Mutating a nanobody against a FeoA-like protein

The target is a bacterial ferrous iron transporter FeoA-like domain-containing protein: MLFWPVCVGSSHFRIFNKKEFMIPFATQKLMSLWNLKEKEIAIICGLSENIPDRYRRRLRELGFHVDEKVLCVKRTFAGGPRLYRIGNCVYSLERDIADAIEVRKEIL

The starting nanobody, numbered sequentially like the target: QVQLQESGGGLVQPGGSLRLSCAASGDVSSIKLMGWYRQSPGKQRELVATIWSNGNTKHVYSVKGRFTISRENAKNAWYLQMNSLKPEDTGVYYCHAADSFLRSSWGQGTQVTVSS

Here is the predicted structure of the unmutated complex.
């Protein structure tokens, strides 16, 4: 099955709830987007400093902003690209790109 | 469109060295990152090393200190210098390039076999 980025026009709100307050010893660790498990949701924290400034700006234009939610839709077999949903778009990312995107899991 | 061609693979004994090359043609100015991947028989394809357009690099732990990714801008070529080769390094090595729109290009691969 071929998979294409699909973008639909819609407004969405990021809602911060009180449970995002840091508990003294319950701090979420940064992890790479590549390591997000299938069907898990994480929050984008940043883009690796290894990425040139122009490319970081381009990634943000594509929707990879700090505080944006990202869902791992599917992990393909054999180490192939993984599918991620950000807003209304789905991206197929190889590891070299996904490893450069920093995320944290939501605190319950 | 970018076209990628790997070369430099071959048969080498444990402890030996090889240098893989990835030559790019077409719209090479669009490339923002390049990665070397490898796939061993019966295993998933895995990232080996990455180089960004500003020269920053990252190597996976299993190859740190043995492999070095590099770029030669004048020749539109990328390299993977592989030293202290081990049998577990055997596989097909692919170069991958991505542009500003996250579009990927792949080479055909070059076989590396480390065997006594």
């Amino acid at each position: 099955m071929l998979f294409w980025p699909v973008c639909v026009g819609s407004s969405h709100f990021r809602i911060f709830n009180k449970k995002e307050f840091m508990i003294p010893f319950a701090t979420q660790k940064l992890m790479s987007l590549w390591n997000l498990k299938e069907k898990e949701i994480a929050i984008i924290c940043g883009l690796s400093e290894n990425i040139p400034d122009r490319y970081r700006r381009r990634l943000r234009e594509l929707g990879f902003h700090v505080d944006e939610k990202v869902l791992c839709v599917k992990r393909t077999f054999a180490g192939g690209p993984r599918l991620y949903r950000i807003g209304n778009c789905v991206y197929s990312l190889e590891r070299d790109i996904a490893d450069a995107i920093e995320v944290r899991k939501e605190i319950l | 469109q970018v076209q990628l061609q790997e070369s430099g693979g071959g048969l080498v004994q444990p402890g030996g060295s090889l240098r893989l090359s990835c030559a790019a043609s077409g719209d090479v100015s669009s490339i923002k990152l390049m990665g070397w991947y490898r796939q061993s028989p019966g295993k998933q394809r895995e990232l080996v090393a990455t180089i960004w357009s500003n020269g920053n690099t990252k190597h996976v732990y299993s190859v740190k200190g043995r492999f070095t990714i590099s770029r030669e801008n004048a020749k539109n070529a990328w390299y993977l210098q592989m030293n202290s080769l081990k049998p577990e390094d055997t596989g097909v090595y692919y170069c991958h390039a991505a542009d500003s729109f996250l579009r990927s290009s792949w080479g055909q691969g070059t076989q590396v076999t480390v065997s006594s």

All structures and effects here come from computational prediction, and real binding may differ.

Suppose only variants that improve binding are worth keeping. Does Phe101→Asn, in the binder's CDR3, qualify?

Prediction: It qualifies; binding goes up. Phe101 has no lasting contact with the target, whereas asparagine hydrogen-bonds to the target's helical Arg58. An amide oxygen probably suits that arginine better than a greasy ring does. This variant becomes the parent, the design that later mutations build on.

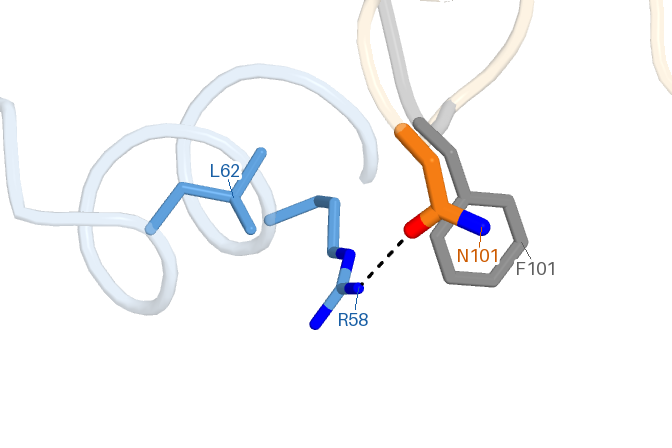
Phe101→Asn beside the target's Arg58 and Leu62, with the old side chain gray, the new one orange and target residues blue. In every panel, a dashed line is a polar contact in that particular model; the description keeps to bonds found in a majority of the models.

Which way does affinity move with Ser104→Asn, also in CDR3?

Prediction: Sharply downward. Ser104 only grazes the target's Glu94, and with asparagine there is no reliable bound arrangement to inspect. Space may be tight, but the contacts cannot tell us. The parent stays.

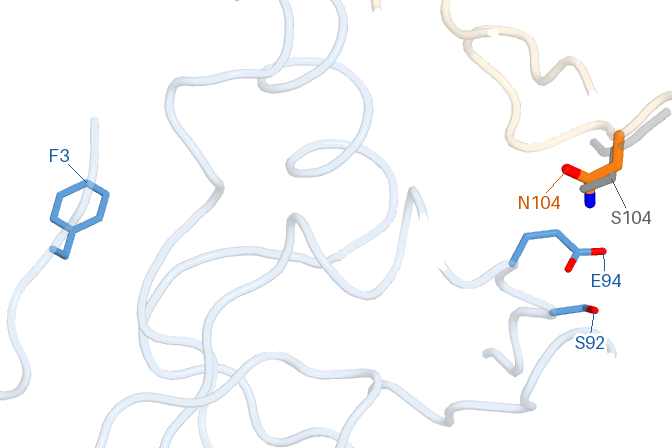
Ser104→Asn with the target's Phe3, Ser92 and Glu94.

Is the variant with Lys32→Trp in CDR1 and Asn56→Ser in CDR2 a stronger binder than the parent, or a weaker one?

Prediction: Neither; it binds about equally. Lys32 rests against the target's Tyr55, and tryptophan also reaches Ile51, Leu59, Ile97 and Ala100. Ser56, like the asparagine, hydrogen-bonds to the target's Asn50. However, the binder's Trp52 loses the target's Pro52 and Tyr55, so gains and losses may cancel. Neither mutation is kept.

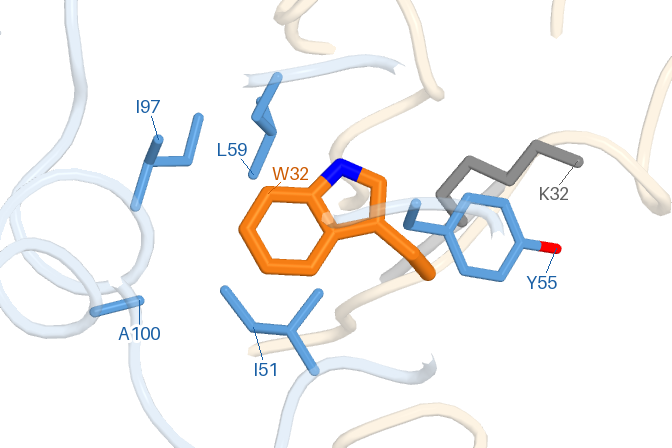
Lys32→Trp with the target's Ile51, Tyr55, Leu59, Ile97 and Ala100.

What do Lys32→Met and, in CDR3, Ser100→Asp do to binding?

Prediction: They strengthen it. Methionine keeps lysine's contact with the target's Tyr55. Asp100 retains serine's backbone hydrogen bond to the target's Arg58 and adds packing against Tyr55. Removing a positive charge and adding a negative one plausibly suits this arginine-rich helix, though we cannot divide the credit. Both mutations enter the parent.

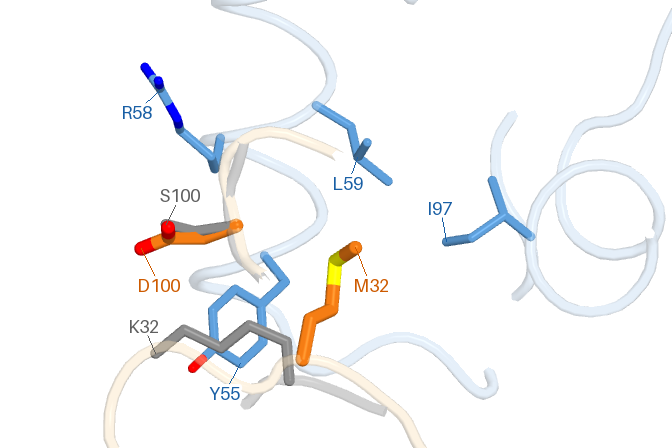
Ser100→Asp and Lys32→Met with the target's Tyr55, Arg58, Leu59 and Ile97.

What is the effect on binding of Met32→Phe with Asn54→Asp in CDR2?

Prediction: Negative. Phenylalanine extends beyond the target's Tyr55 to Arg58, Leu59 and Ile97, while Asp54 lies against its Pro52 as asparagine did. The binder's Trp52 and Asp100 each lose a partner. The ring may crowd its neighbors, or the charge may sit poorly against proline. The parent stands.

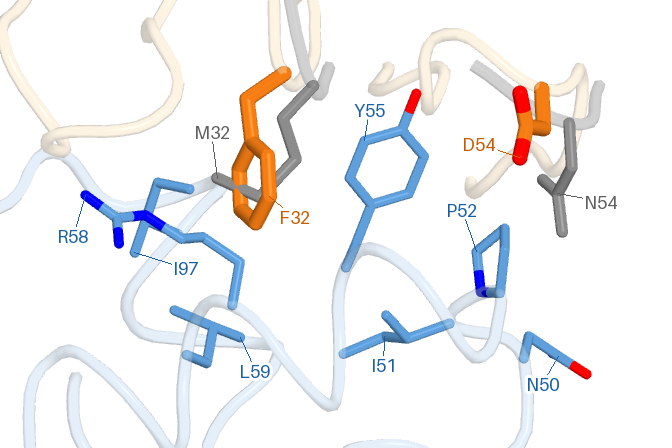
Met32→Phe and Asn54→Asp with target residues including Pro52, Tyr55, Arg58 and Leu59.

What do the CDR2 mutations Ser53→Asp and Asn54→Thr do to affinity?

Prediction: They lower it. Ser53 hardly reaches the target, while aspartate forms a salt bridge with its Arg54 and a hydrogen bond with its Tyr55. Thr54 stays against the target's Pro52, and the binder's Asp100 slips off Tyr55. The new bonds may not repay the cost of stripping water from a charge. Both mutations are dropped.

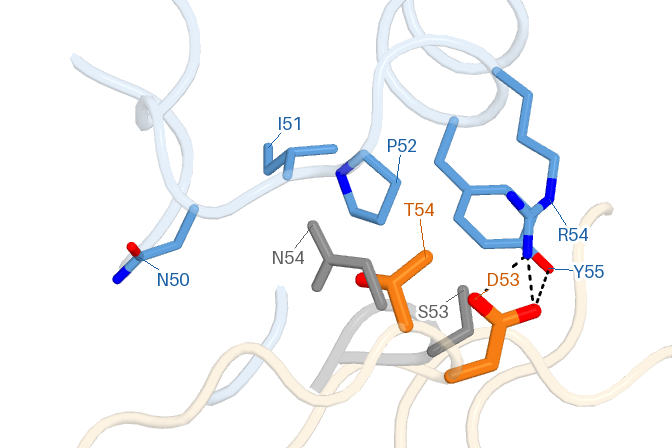
Ser53→Asp and Asn54→Thr with target residues including Pro52, Arg54 and Tyr55.

If we keep only improvements, does Ala98→Ser in CDR3 qualify?

Prediction: It doesn't; binding is flat. Alanine touches the target's Ile97, and the more polar serine has no consistent partner. That small hydrophobic contact seems to matter little.

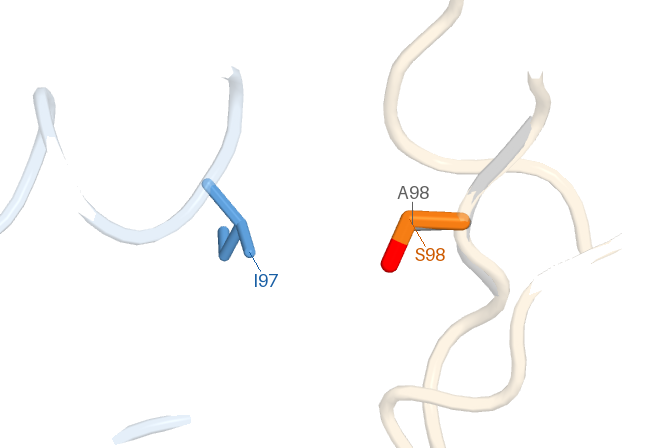
Ala98→Ser with the target's Ile97.

Where does affinity go with Asn54→Ile and, in CDR3, His96→Arg?

Prediction: Upward. Isoleucine extends the contact from the target's Pro52 to Arg54 and Tyr55, offering a nonpolar surface to two rings and an arginine stem. The binder's His96 hydrogen-bonds to the target's Asp96; arginine makes this a salt bridge and still lies against the target's Glu94. Either change could explain the gain, and both join the parent.

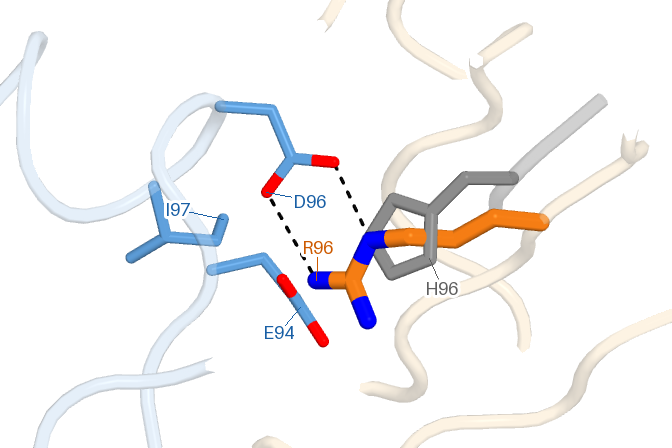
His96→Arg with the target's Glu94, Asp96 and Ile97.

Does Arg103→Tyr in CDR3 make a stronger binder or a weaker one?

Prediction: A weaker one. Arginine has no regular partner, while tyrosine settles against the target's Trp4 and Pro5. That added contact does not explain the decline. Arg103 stays.

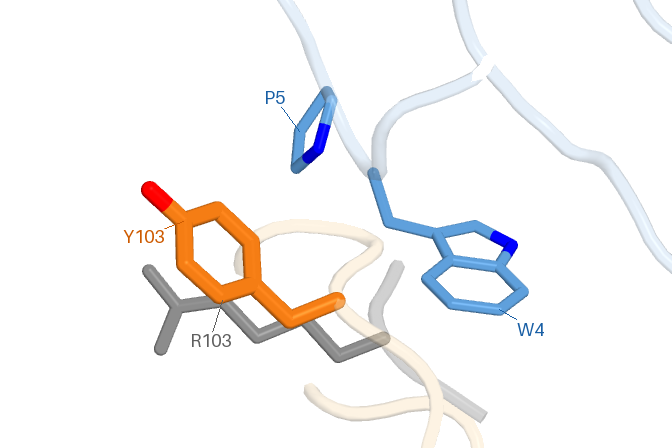
Arg103→Tyr with the target's Trp4 and Pro5.

What happens to binding with Asn101→Phe and Ser105→Val, both in CDR3?

Prediction: It weakens greatly. Phenylalanine gives up the hydrogen bond to the target's Arg58 and merely brushes its Leu62. Neither serine nor valine at 105 engages the target. Since this reverses the first trial, losing asparagine is the likelier cause, though valine may contribute. The parent is unchanged.

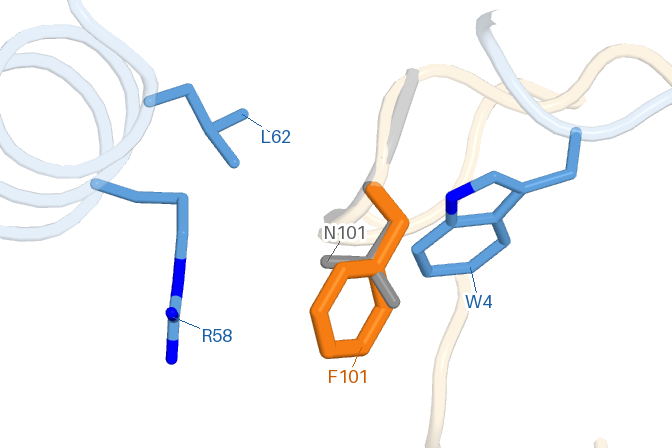
Asn101→Phe with the target's Trp4, Arg58 and Leu62.

Briefly, how do Leu33→Gln in CDR1 and Ser104→Asn affect binding?

Prediction: Very negatively. Gln33 meets the target's Asp96 and Ile97, as leucine did, but puts a polar group against isoleucine. Asn104 gains a hydrogen bond to the backbone of the target's Ser92. Because Ser104→Asn already fared badly alone, we cannot judge glutamine separately. Neither is kept.

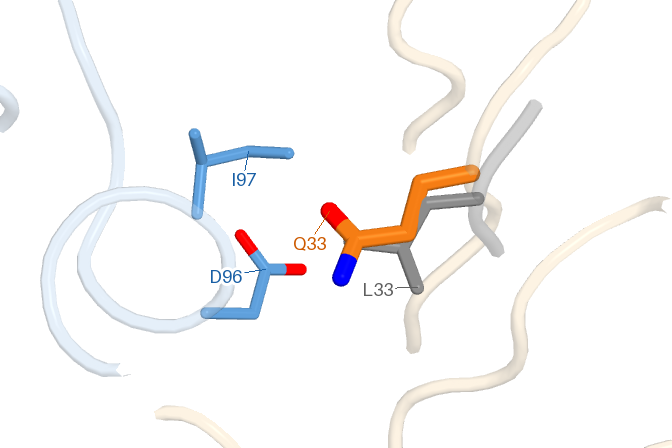
Leu33→Gln with the target's Asp96 and Ile97.

What do Trp52→Met in CDR2 and Leu102→Ile in CDR3 do to affinity?

Prediction: They lower it steeply. Methionine keeps tryptophan's contacts with the target's Ile51, Pro52 and Tyr55 but misses Ile97, and the binder's Ser53 and Ile54 both lose Tyr55. Ile102 meets the same target cluster as leucine: Leu59, Leu62, Phe64, Tyr91 and Leu93. The broad ring may brace CDR2, or isoleucine's branching may fit the cluster poorly. The parent remains.

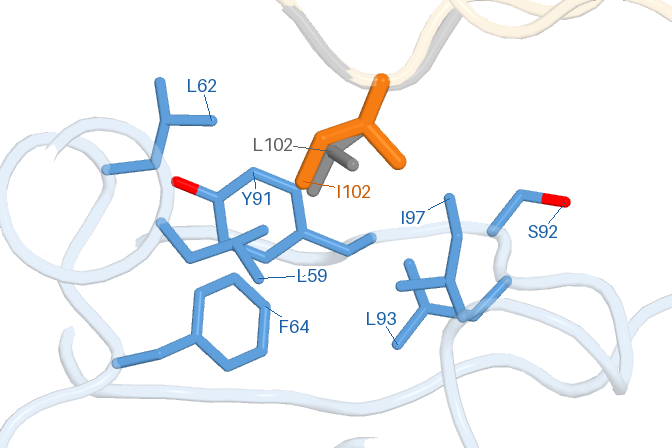
Leu102→Ile with target residues including Leu59, Leu62, Phe64, Tyr91 and Leu93.

Does Ile54→Trp earn a place by improving binding?

Prediction: It doesn't; binding falls a long way. Isoleucine covers the target's Pro52, Arg54 and Tyr55. Tryptophan takes Ile51, Pro52 and Tyr55, exactly the contacts that the binder's Trp52 now loses. The two large rings apparently compete for one surface.

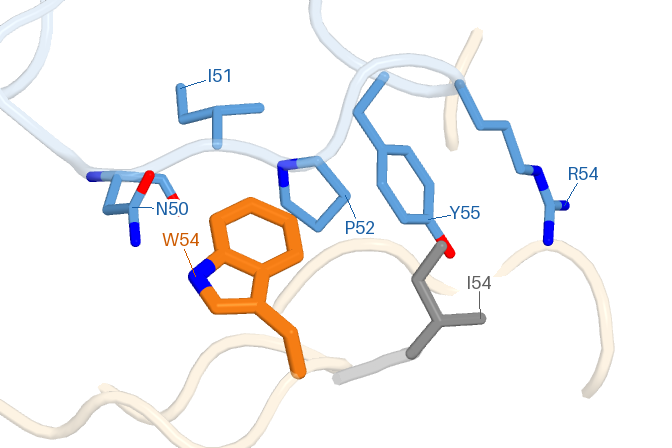
Ile54→Trp with the target's Asn50, Ile51, Pro52, Arg54 and Tyr55.

Which direction does affinity take with Arg103→Lys?

Prediction: Neither; it stays put. Both side chains are long, flexible and positive, and neither holds on to the target, so the exchange probably alters little. The parent keeps arginine.

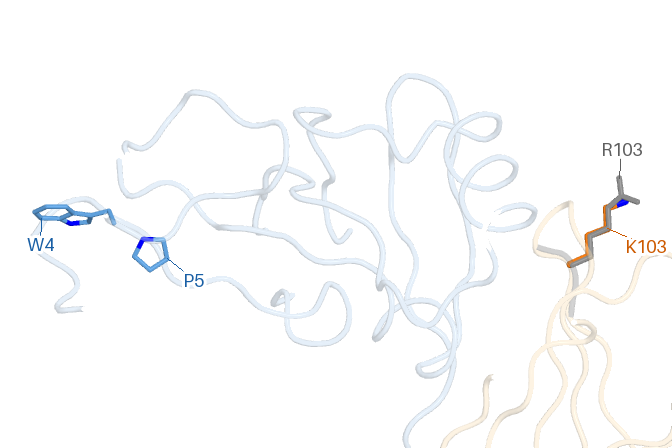
Arg103→Lys with the target's Trp4 and Pro5.

Is the Ser105→Leu variant stronger or weaker than the parent?

Prediction: It binds about the same. Like serine, leucine finds no stable partner on the target, so its extra hydrophobic surface seems to go unused. It is not adopted.

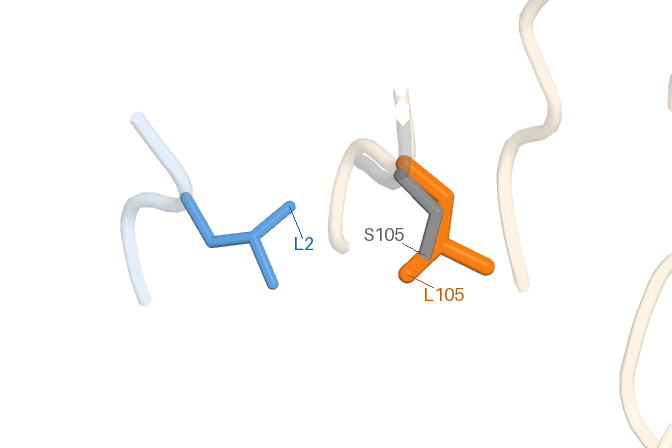
Ser105→Leu with the target's Leu2.

What do Thr57→Tyr in CDR2 and Arg103→Tyr do to binding?

Prediction: Nothing notable; it holds steady. Tyr57 still touches the target's Asn50 but lacks threonine's hydrogen bond to that residue's backbone. This time Tyr103, like arginine, stays clear of the target. Why the pair escapes the penalty of Arg103→Tyr alone is unclear. We keep the parent.

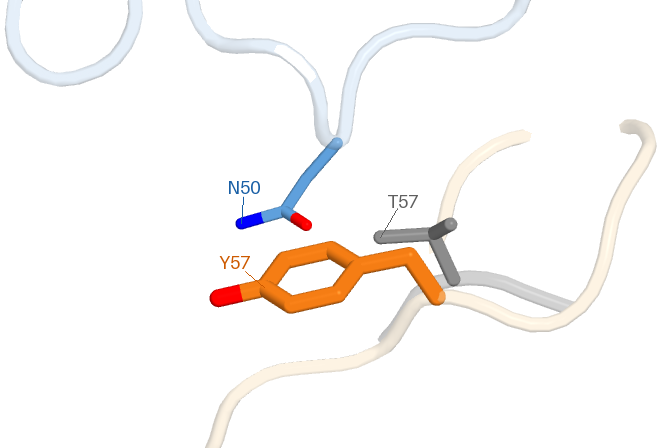
Thr57→Tyr with the target's Asn50.

In short, what is the effect on binding of Met32→Phe with Leu102→Gln?

Prediction: Strongly negative. No dependable complex emerges, so we have no new contacts to read. In the parent, Met32 rests on the target's Tyr55 and Leu102 sits in its hydrophobic cluster. A polar amide would plausibly suit that cluster badly, but Phe32 also featured in an earlier decline. Both are discarded.

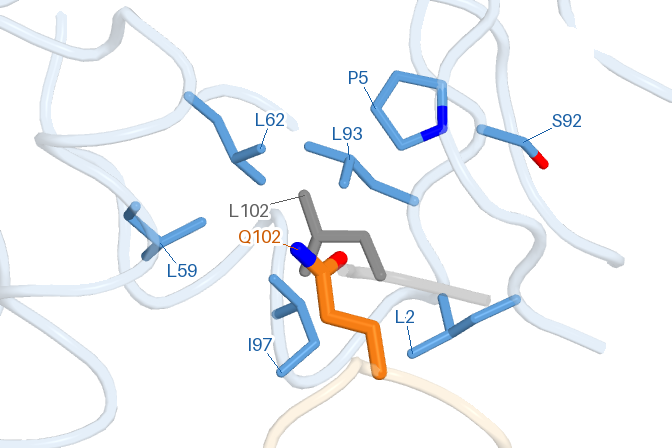
Leu102→Gln with target residues including Leu59, Leu62, Leu93 and Ile97.

How does affinity respond to Thr57→Ile with Ser105→Ala?

Prediction: It holds steady. Ile57 trades the hydrogen bond to the target's Asn50 for packing against both Asn50 and Pro52, perhaps an even exchange. Ala105, like serine, makes no lasting contact. The parent carries on.

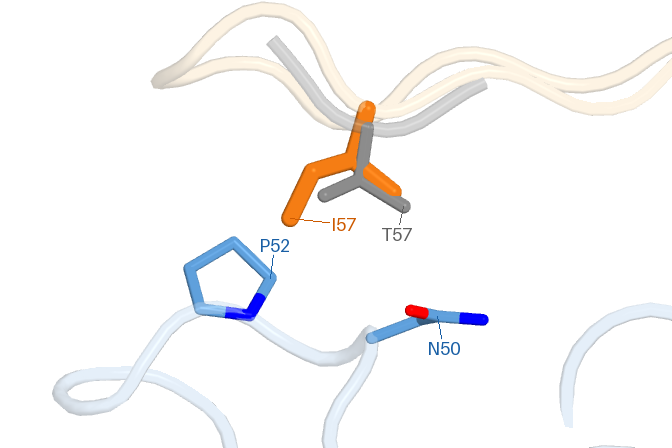
Thr57→Ile with the target's Asn50 and Pro52.

If only better binders go forward, does Ser104→Trp qualify?

Prediction: It doesn't; binding goes down. Where serine skims the target's Glu94, tryptophan reaches its Met1, Leu2, Phe3 and Ser92, adding hydrogen bonds to the target's backbone. But the binder shifts, and its framework Tyr37 loses its hydrogen bonds to the target's Asp96. The bulky ring seems to gain peripheral contacts at the expense of central ones.

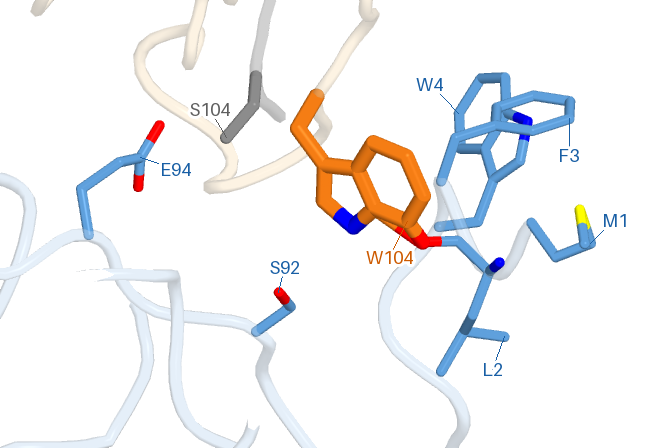
Ser104→Trp with the target's Met1, Leu2, Phe3, Trp4, Ser92 and Glu94.

The best design overall carries Lys32→Met, Asn54→Ile, His96→Arg, Ser100→Asp and Phe101→Asn. Its interface is modelled with confidence, and it is predicted to bind far better than the starting nanobody: QVQLQESGGGLVQPGGSLRLSCAASGDVSSIMLMGWYRQSPGKQRELVATIWSIGNTKHVYSVKGRFTISRENAKNAWYLQMNSLKPEDTGVYYCRAADDNLRSSWGQGTQVTVSS

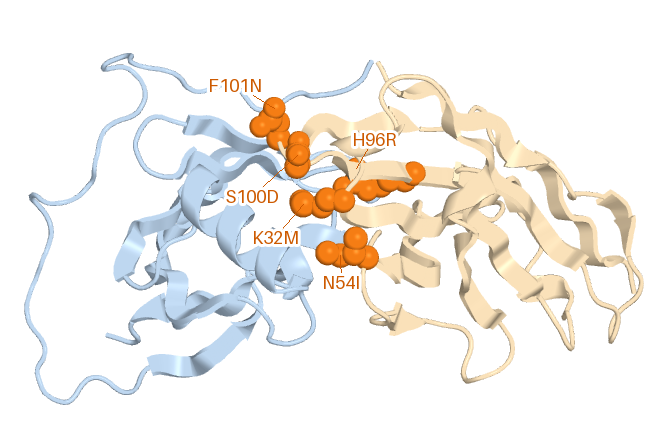
The final complex, with the target pale blue, the binder pale orange and the side chains that differ from the start as orange spheres.

So what does this target want? Along its arginine-rich helix, the predictions favor a hydrogen-bonding asparagine at binder position 101 facing Arg58, the only gain traced to a single mutation. Around the target's Pro52 and Tyr55, they favor the binder's broad Trp52, moderately sized nonpolar Met32 and Ile54, and Asp100 nearby, although the support for these comes mostly from paired mutations.

The target's acidic Glu94 and Asp96 appear to want positive charges and hydrogen-bond donors, supplied by the binder's Arg96 and its framework Arg45 and Tyr37; the last two were never varied. The target's hydrophobic cluster around Leu59 and Leu93 appears best served by the binder's Leu102.

The predictions favor keeping the small serine at binder position 104 and avoiding tryptophan at 54, phenylalanine at 101 and, less certainly, tyrosine at 103. Changes at 57, 98 and 105 bring no predicted gain. Above all, they disfavor added bulk that wins new contacts by displacing existing ones.